# An antibody Fv against a BON domain protein from Collimonas fungivorans

Target sequence: MAGNPPSAAVSTAVDDSIITAKVKAGLLHSGDLKNLDLQVQTQNHEVTLSGFADNRAQVDTSIVVAKAVDRVTSVVNHIVIKK

Starting Fv (heavy chain H: and light chain L:, each numbered sequentially): VH: QVQLVQSGAEVKKPGSSVKVSCKASGGTFRILVISWVRQAPGQGLEWMGWIDIPSGMTNYAQKFQGRVIITADESSNTAYMELNSLKSEDTAVYYCAKEQEDPPGSITYSIAKALEIWGQGTMVTVSS VL: DIVLTQTPLSLPVSLGDQASISCRSSQSLLDSNGNNALHWYLQKPGQSPKLLIYKASNRASGVPDRFSGSGSGTDFTLKISRVEAEDLGVYFCSQSLSGFRATFGAGTKLELK

Here is the predicted structure of the unmutated complex.
Amino acid sequence: MAGNPPSAAVSTAVDDSIITAKVKAGLLHSGDLKNLDLQVQTQNHEVTLSGFADNRAQVDTSIVVAKAVDRVTSVVNHIVIKK
Amino acid sequence: QVQLVQSGAEVKKPGSSVKVSCKASGGTFRILVISWVRQAPGQGLEWMGWIDIPSGMTNYAQKFQGRVIITADESSNTAYMELNSLKSEDTAVYYCAKEQEDPPGSITYSIAKALEIWGQGTMVTVSS
Amino acid sequence: DIVLTQTPLSLPVSLGDQASISCRSSQSLLDSNGNNALHWYLQKPGQSPKLLIYKASNRASGVPDRFSGSGSGTDFTLKISRVEAEDLGVYFCSQSLSGFRATFGAGTKLELK
């Protein structure tokens, strides 16, 4: 069927790619976060943050950056605080 | 339990600005997420935006982008909503409300949060 | 934006009646964690809204068990098993699925016949 709109699965994959890019951009624009080596993965509008932070405030801000991105429904925190 | 007390009613001219305050008590202000919602006379509810107090980040409804500024002052436990370039259509009751919180130590943070506690509302009338 | 359509807009009742209010969403409100991002508020005359039900079916603190919510995806229902005078007012459904761009239904006025 030529011209049909994308399926729900394809639309979710496109959304997830856009979400990942926006979360990464948001992390880079946050002064305290831009030097952290954080990984961003998005599946089905759920963002998973992993990697390392220096303190809890950085973890909390990273979570909010991800939550503020359009179409994000959930954020999973796997960021480890370095000692 | 958190309580939200708002500033008093205001009468404004078109083209001016209004700044409504929302003072929190009975909890920890620093951890709150505060949303602003308005209601024109005889109309429904319209979400305007929020502020995440811990981070200072804001997000605004597209309709209000560029006209609304939401801020917080931790020293006075007060959030503010400023609406600029007022029009007669902006006549409404303005509410602040706090979102439900994630439990301490949560790994998963859901966006699907209800507005748990509401302020009493602030009537803003825009007329010439 | 996600549009919420409430029916009916006005619901006349007698005290003691069962009442049922519908909220239909233009998009599914079921998130990847299995939560429905649909909430119900009551606004009594001259008062601010008060949370009744969150995530489709969970009663907020202090809300009597005569209030119940059900539904998933796009179709949601609020039921009051036996209407009392204190239940009169306007009921709003609201969604908060993503992006913090909450929207509200137009409201259902529960009023005496």

All structures and binding changes described here were predicted by computation, and none was observed experimentally.

## The target's Asn44 loop, helix and strand

The first mutation changed L: serine 32 to glycine, in CDR-L1, and was predicted to be harmless relative to the baseline, which was the starting design. Serine had rested against the target's Asn44, whereas glycine only grazed Thr73, and L:Ser98 also lost its contact with Arg71. Neither contact appeared essential, and the baseline was retained.

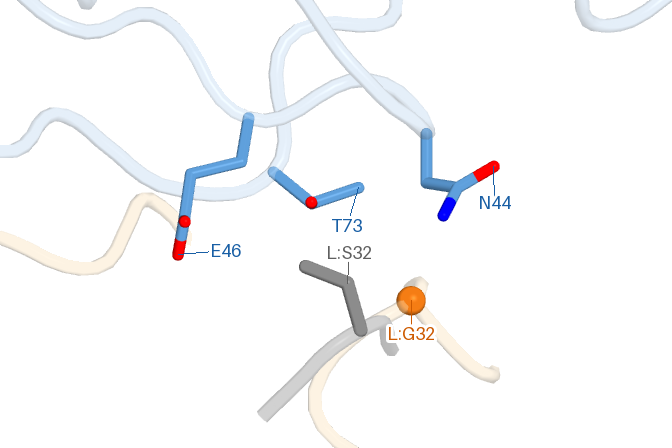
The mutation of L: serine 32 to glycine near target Asn44, Glu46 and Thr73, with the old side chain in gray, the new one in orange and target residues in blue. These views use one predicted model apiece and draw its polar contacts as dashes; only those that persist from model to model count as bonds in the text.

Changing H: aspartate 52 to glutamate, in CDR-H2, was computed to be strongly unfavorable. Aspartate had lain against Val64 on the target's helix, but the mutant could not be placed on the target with confidence. A longer side chain may have pushed the negative charge further onto a nonpolar surface, although without a reliable structure this remained conjecture.

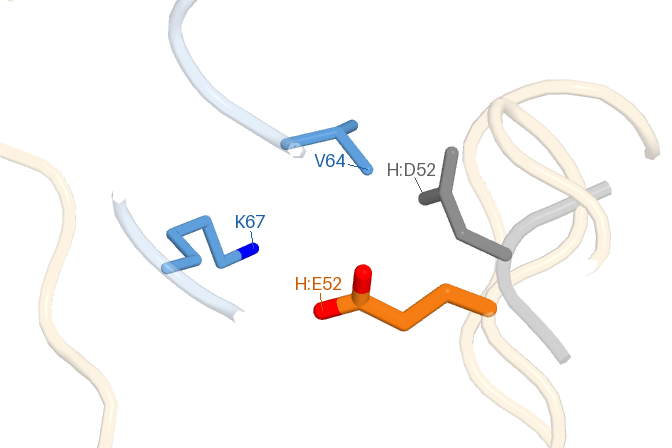
The mutation of H: aspartate 52 to glutamate, with target Val64 and Lys67.

In CDR-H3, the mutation of H: isoleucine 107 to threonine left predicted affinity essentially unchanged. Threonine gave up the packing against target Asn77 but kept the hydrogen bond between their backbones. H:Thr108 and H:Tyr109 gained packing against Val76 and Val75, respectively, while L:Leu97 lost it with Thr73. Position 107 seemed to bind the target's strand mainly through its backbone, and the mutation was not adopted.

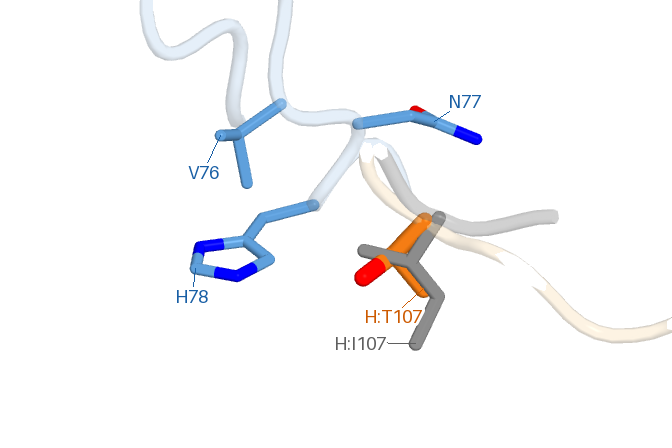
The mutation of H: isoleucine 107 to threonine, with target Val76, Asn77 and His78.

## The Arg71 loop and the adjoining strand

The mutant with L: serine 98 changed to tryptophan, in CDR-L3, came out level with the baseline in the prediction. Like serine, tryptophan packed against target Arg71, whose long side chain and flat charged tip can suit an aromatic ring. L:Ser32 gained a hydrogen bond to Thr73, while L:Phe100 lost contact with Ala68. The site evidently had room for bulk without rewarding it, and serine stayed.

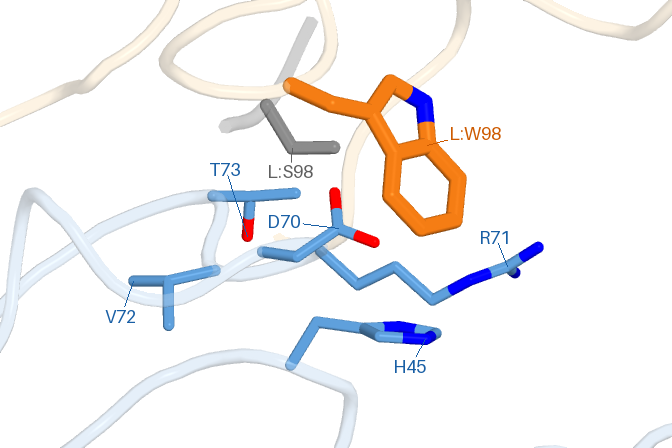
The mutation of L: serine 98 to tryptophan, with target His45 and Asp70 through Thr73.

Mutating L: serine 98 to alanine was expected to hurt binding severely. In place of the baseline's contact with Arg71, no dependable complex emerged. Serine and tryptophan can both donate a side-chain hydrogen bond and alanine cannot, but neither had shown such a bond here, so the contacts did not explain the result.

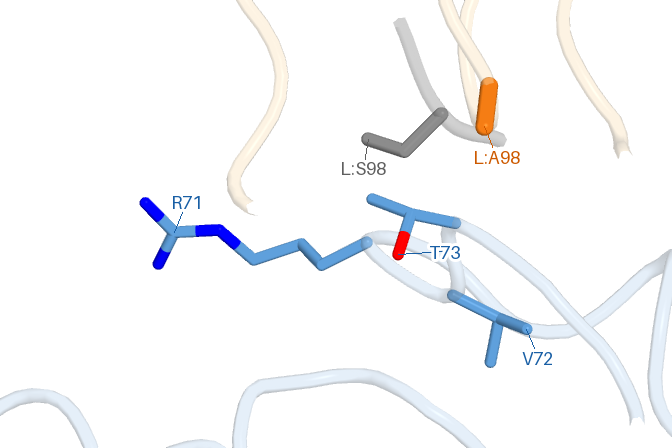
The mutation of L: serine 98 to alanine, with target Arg71, Val72 and Thr73.

Predicted affinity was much lower when H: threonine 108 was changed to alanine. This CDR-H3 residue had only brushed target Ser74, Val75 and Val76, yet the mutant's binding arrangement was uncertain. Its neighbors, H:Ile107 and H:Tyr109, both paired with the target's backbone in the baseline. Because threonine favors an extended conformation more than alanine does, it may have held this segment in shape for pairing.

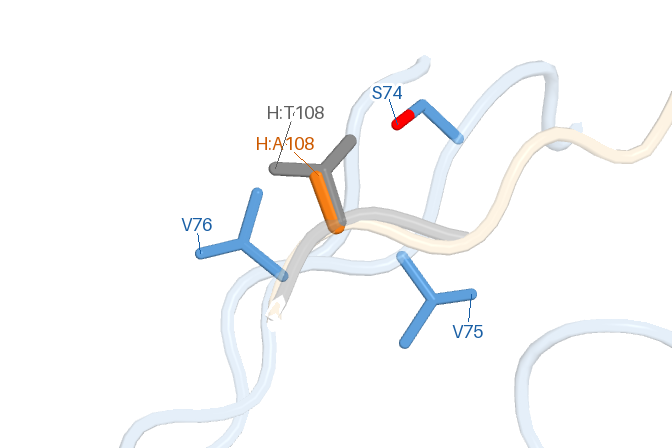
The mutation of H: threonine 108 to alanine, with target Ser74, Val75 and Val76.

Back in CDR-L3, the change of L: glycine 99 to aspartate was predicted to be very harmful. Glycine had made only marginal contact with target Val72, and the mutant yielded no trustworthy bound structure. Repulsion from the nearby target Asp70 was one plausible cause.

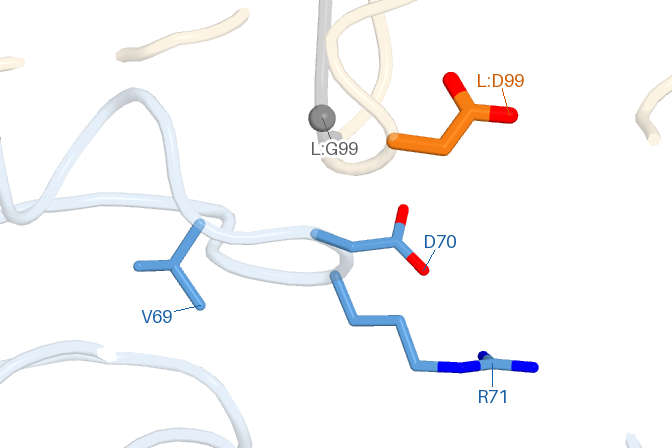
The mutation of L: glycine 99 to aspartate, with target Val69, Asp70 and Arg71.

The mutation of L: serine 98 to aspartate came out far behind in the prediction. Although an acid might have paired with target Arg71, against which serine had packed, no convincing complex was obtained. The same target loop carries Asp70, so a negative charge may have been unwelcome, though charge could not account for the similar result with alanine.

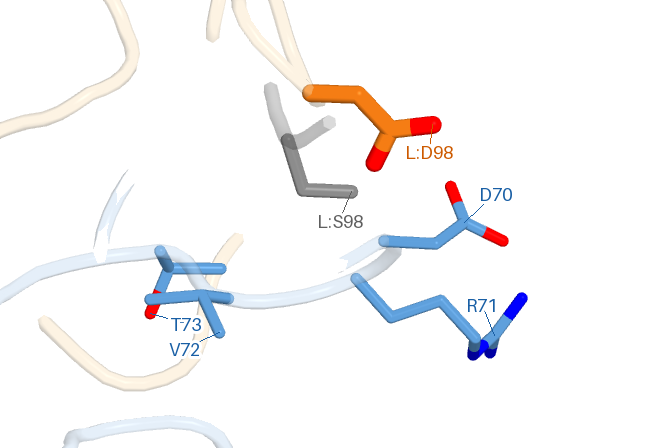
The mutation of L: serine 98 to aspartate, with target Asp70, Arg71, Val72 and Thr73.

Changing L: glycine 99 to histidine was computed to be neutral. Histidine formed no persistent contact to replace glycine's light touch on Val72, and L:Ser98 no longer packed against Arg71. Tolerance of this large residue suggested that the difficulty with aspartate lay in charge rather than size. The starting design remained the baseline.

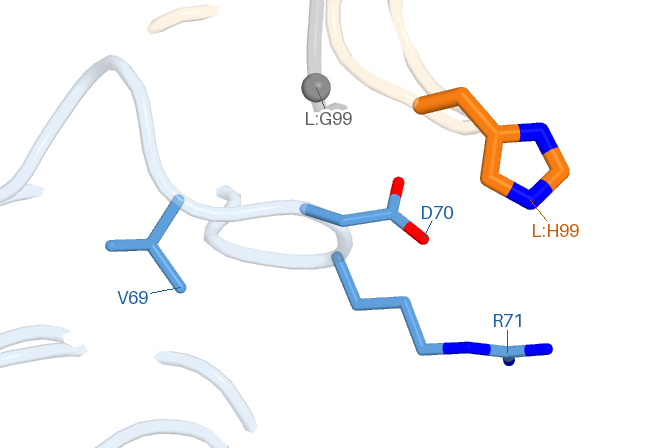
The mutation of L: glycine 99 to histidine, with target Val69, Asp70 and Arg71.

## The heavy chain over the helix

The mutation of H: aspartate 52 to tyrosine was expected to help greatly. Where aspartate had packed only against target Val64, tyrosine covered Thr61 as well. In CDR-H1, H:Ile31 came to rest against Asp60, and H:Arg30 formed a salt bridge with that residue while also approaching the like-charged Arg56. An uncharged aromatic ring probably suited this largely nonpolar patch better than either acid, and the mutant became the baseline.

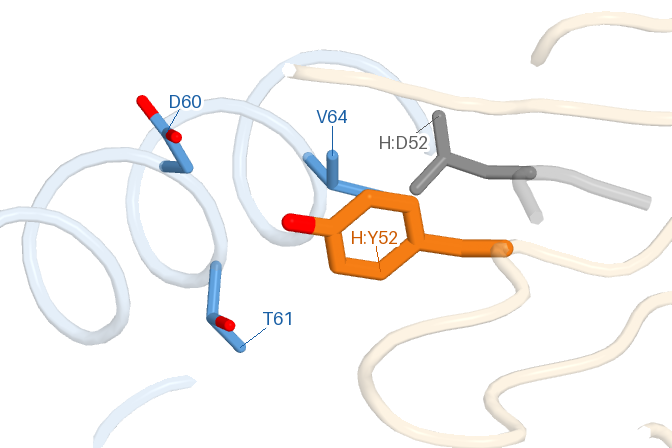
The mutation of H: aspartate 52 to tyrosine, with target Asp60, Thr61 and Val64.

Against this baseline, changing H: aspartate 102 to glycine, in CDR-H3, was computed to be highly unfavorable. Aspartate had just reached target Lys67, whereas glycine made no lasting contact. H:Tyr109 lost its packing on Asn77 and L:Phe100 its packing on Val64, while L:Ser32 exchanged a hydrogen bond through its own backbone with Thr73 for one to the backbone of Asn44. Weaker attraction to Lys67 or a more flexible CDR-H3 could have been responsible, and aspartate was kept.

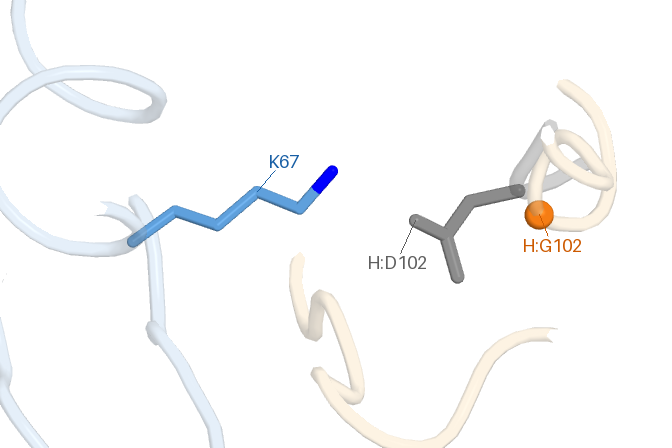
The mutation of H: aspartate 102 to glycine, with target Lys67.

Predicted affinity was higher with H: arginine 30 changed to serine. Arginine had packed against target Asp60 and formed a salt bridge with it, but had also sat close to Arg56. Serine scarcely reached Asp60, and the neighboring H:Ile31 gained packing against Ile63 and Val64. Further away, L:Ser32 made the same hydrogen-bond exchange as in the previous mutant, H:Tyr109 lost its packing on Asn77, and L:Leu97 lost contact with Thr73.

Relief of charge repulsion and closer nonpolar packing apparently outweighed the lost salt bridge. This mutant, which retained H:Tyr52, became the baseline.

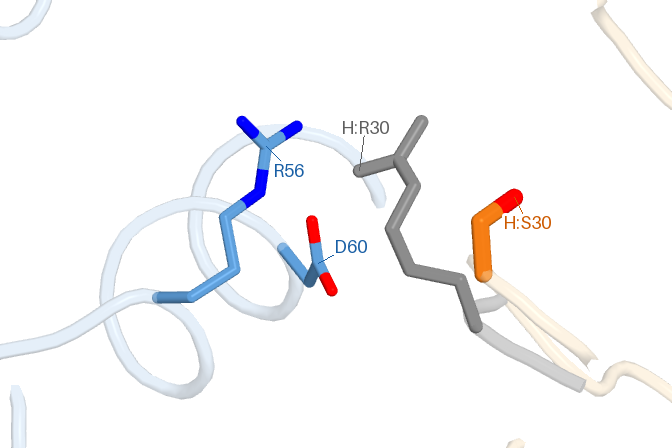
The mutation of H: arginine 30 to serine, with target Arg56 and Asp60.

## The strand and the surface around Thr73

Changing H: isoleucine 107 to leucine was expected neither to help nor to hurt. As with threonine, packing against target Asn77 disappeared while the backbone hydrogen bond survived. This strengthened the inference that the side chain mattered little here, and isoleucine was left in place.

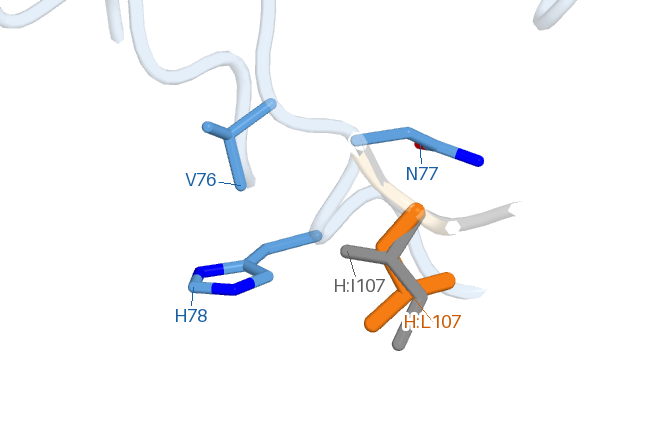
The mutation of H: isoleucine 107 to leucine, with target Val76, Asn77 and His78.

The mutation of L: serine 32 to aspartate came out about even with the baseline in the prediction. Serine had packed against target Asn44 and hydrogen-bonded to its backbone and to Thr73. Aspartate instead packed against and hydrogen-bonded to His45. Together with the glycine mutant, this suggested an adaptable edge of the interface, and the mutation was not carried forward.

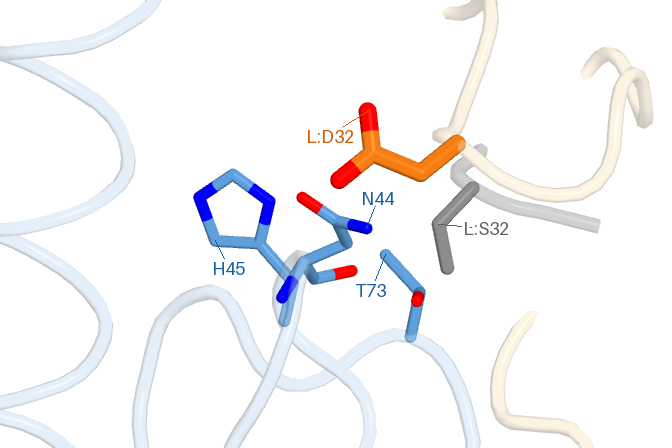
The mutation of L: serine 32 to aspartate, with target Asn44, His45 and Thr73.

In CDR-H3, changing H: isoleucine 111 to threonine was predicted to be helpful. Threonine preserved isoleucine's packing against target Lys67, Val72 and Thr73, along with the backbone pairing to Thr73. Its hydroxyl added hydrogen bonds to the backbone of Val72 and Thr73, and H:Ser110 gained a bond from its own backbone to Lys67. Threonine probably suited the site because it kept a branched shape while satisfying exposed polar backbone groups. The mutation was adopted.

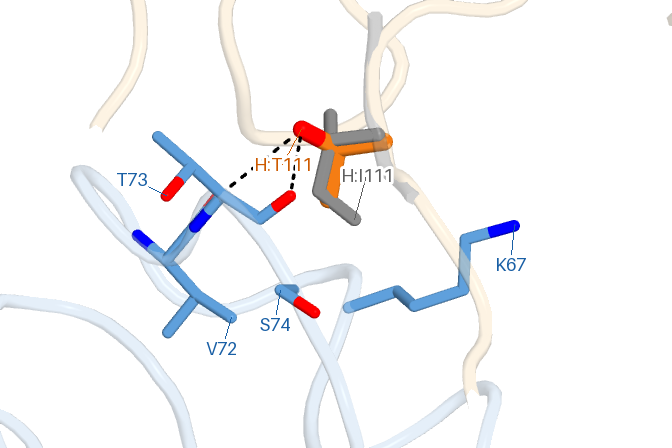
The mutation of H: isoleucine 111 to threonine, with target Lys67, Val72, Thr73 and Ser74.

## What the target favored in a binder

The best design combined H:Ser30, H:Tyr52 and H:Thr111 with the original light chain. Its interface was modelled with confidence, and it came out far ahead of the starting design in the prediction.

Final sequence: VH: QVQLVQSGAEVKKPGSSVKVSCKASGGTFSILVISWVRQAPGQGLEWMGWIYIPSGMTNYAQKFQGRVIITADESSNTAYMELNSLKSEDTAVYYCAKEQEDPPGSITYSTAKALEIWGQGTMVTVSS VL: DIVLTQTPLSLPVSLGDQASISCRSSQSLLDSNGNNALHWYLQKPGQSPKLLIYKASNRASGVPDRFSGSGSGTDFTLKISRVEAEDLGVYFCSQSLSGFRATFGAGTKLELK

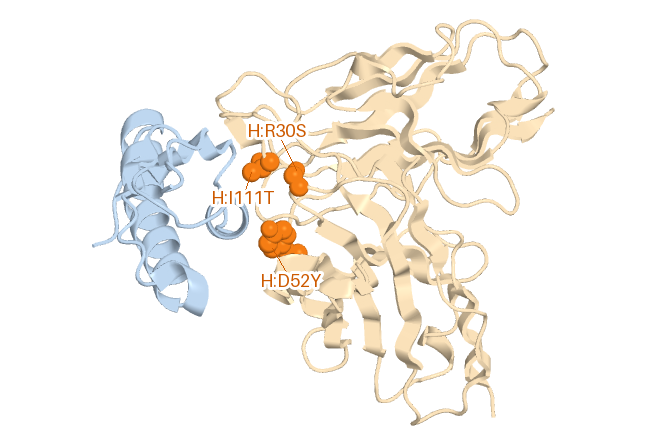
The final complex, with the target in pale blue, the binder in pale orange and the side chains that differ from the starting design as orange spheres.

On the target's helix, the predictions favored aromatic and nonpolar cover centered on Val64, supplied by H:Ile31, H:Trp50, H:Tyr52, H:Met57 and L:Phe100. Of these positions only H:52 was varied, and tyrosine was strongly preferred to either acid. At H:30, near target Arg56, a small neutral residue was preferred to arginine, even at the cost of a salt bridge.

Along the strand and the loop preceding it, the predictions favored backbone pairing by H:Ile107, H:Tyr109 and H:Thr111 with target Asn77, Val75 and Thr73, respectively. Position H:111 was best served by a small branched side chain able to hydrogen-bond, whereas H:107 accepted isoleucine, leucine or threonine. On the light chain, L:32 was similarly permissive, L:98 accepted serine or tryptophan, and L:99 accepted glycine or histidine.

The predictions argued against glutamate at H:52, aspartate at L:98 or L:99 near target Asp70, and alanine at L:98. They also argued against trimming H:Thr108 to alanine or H:Asp102 to glycine, since both residues mattered far more to computed binding than their slight contacts suggested.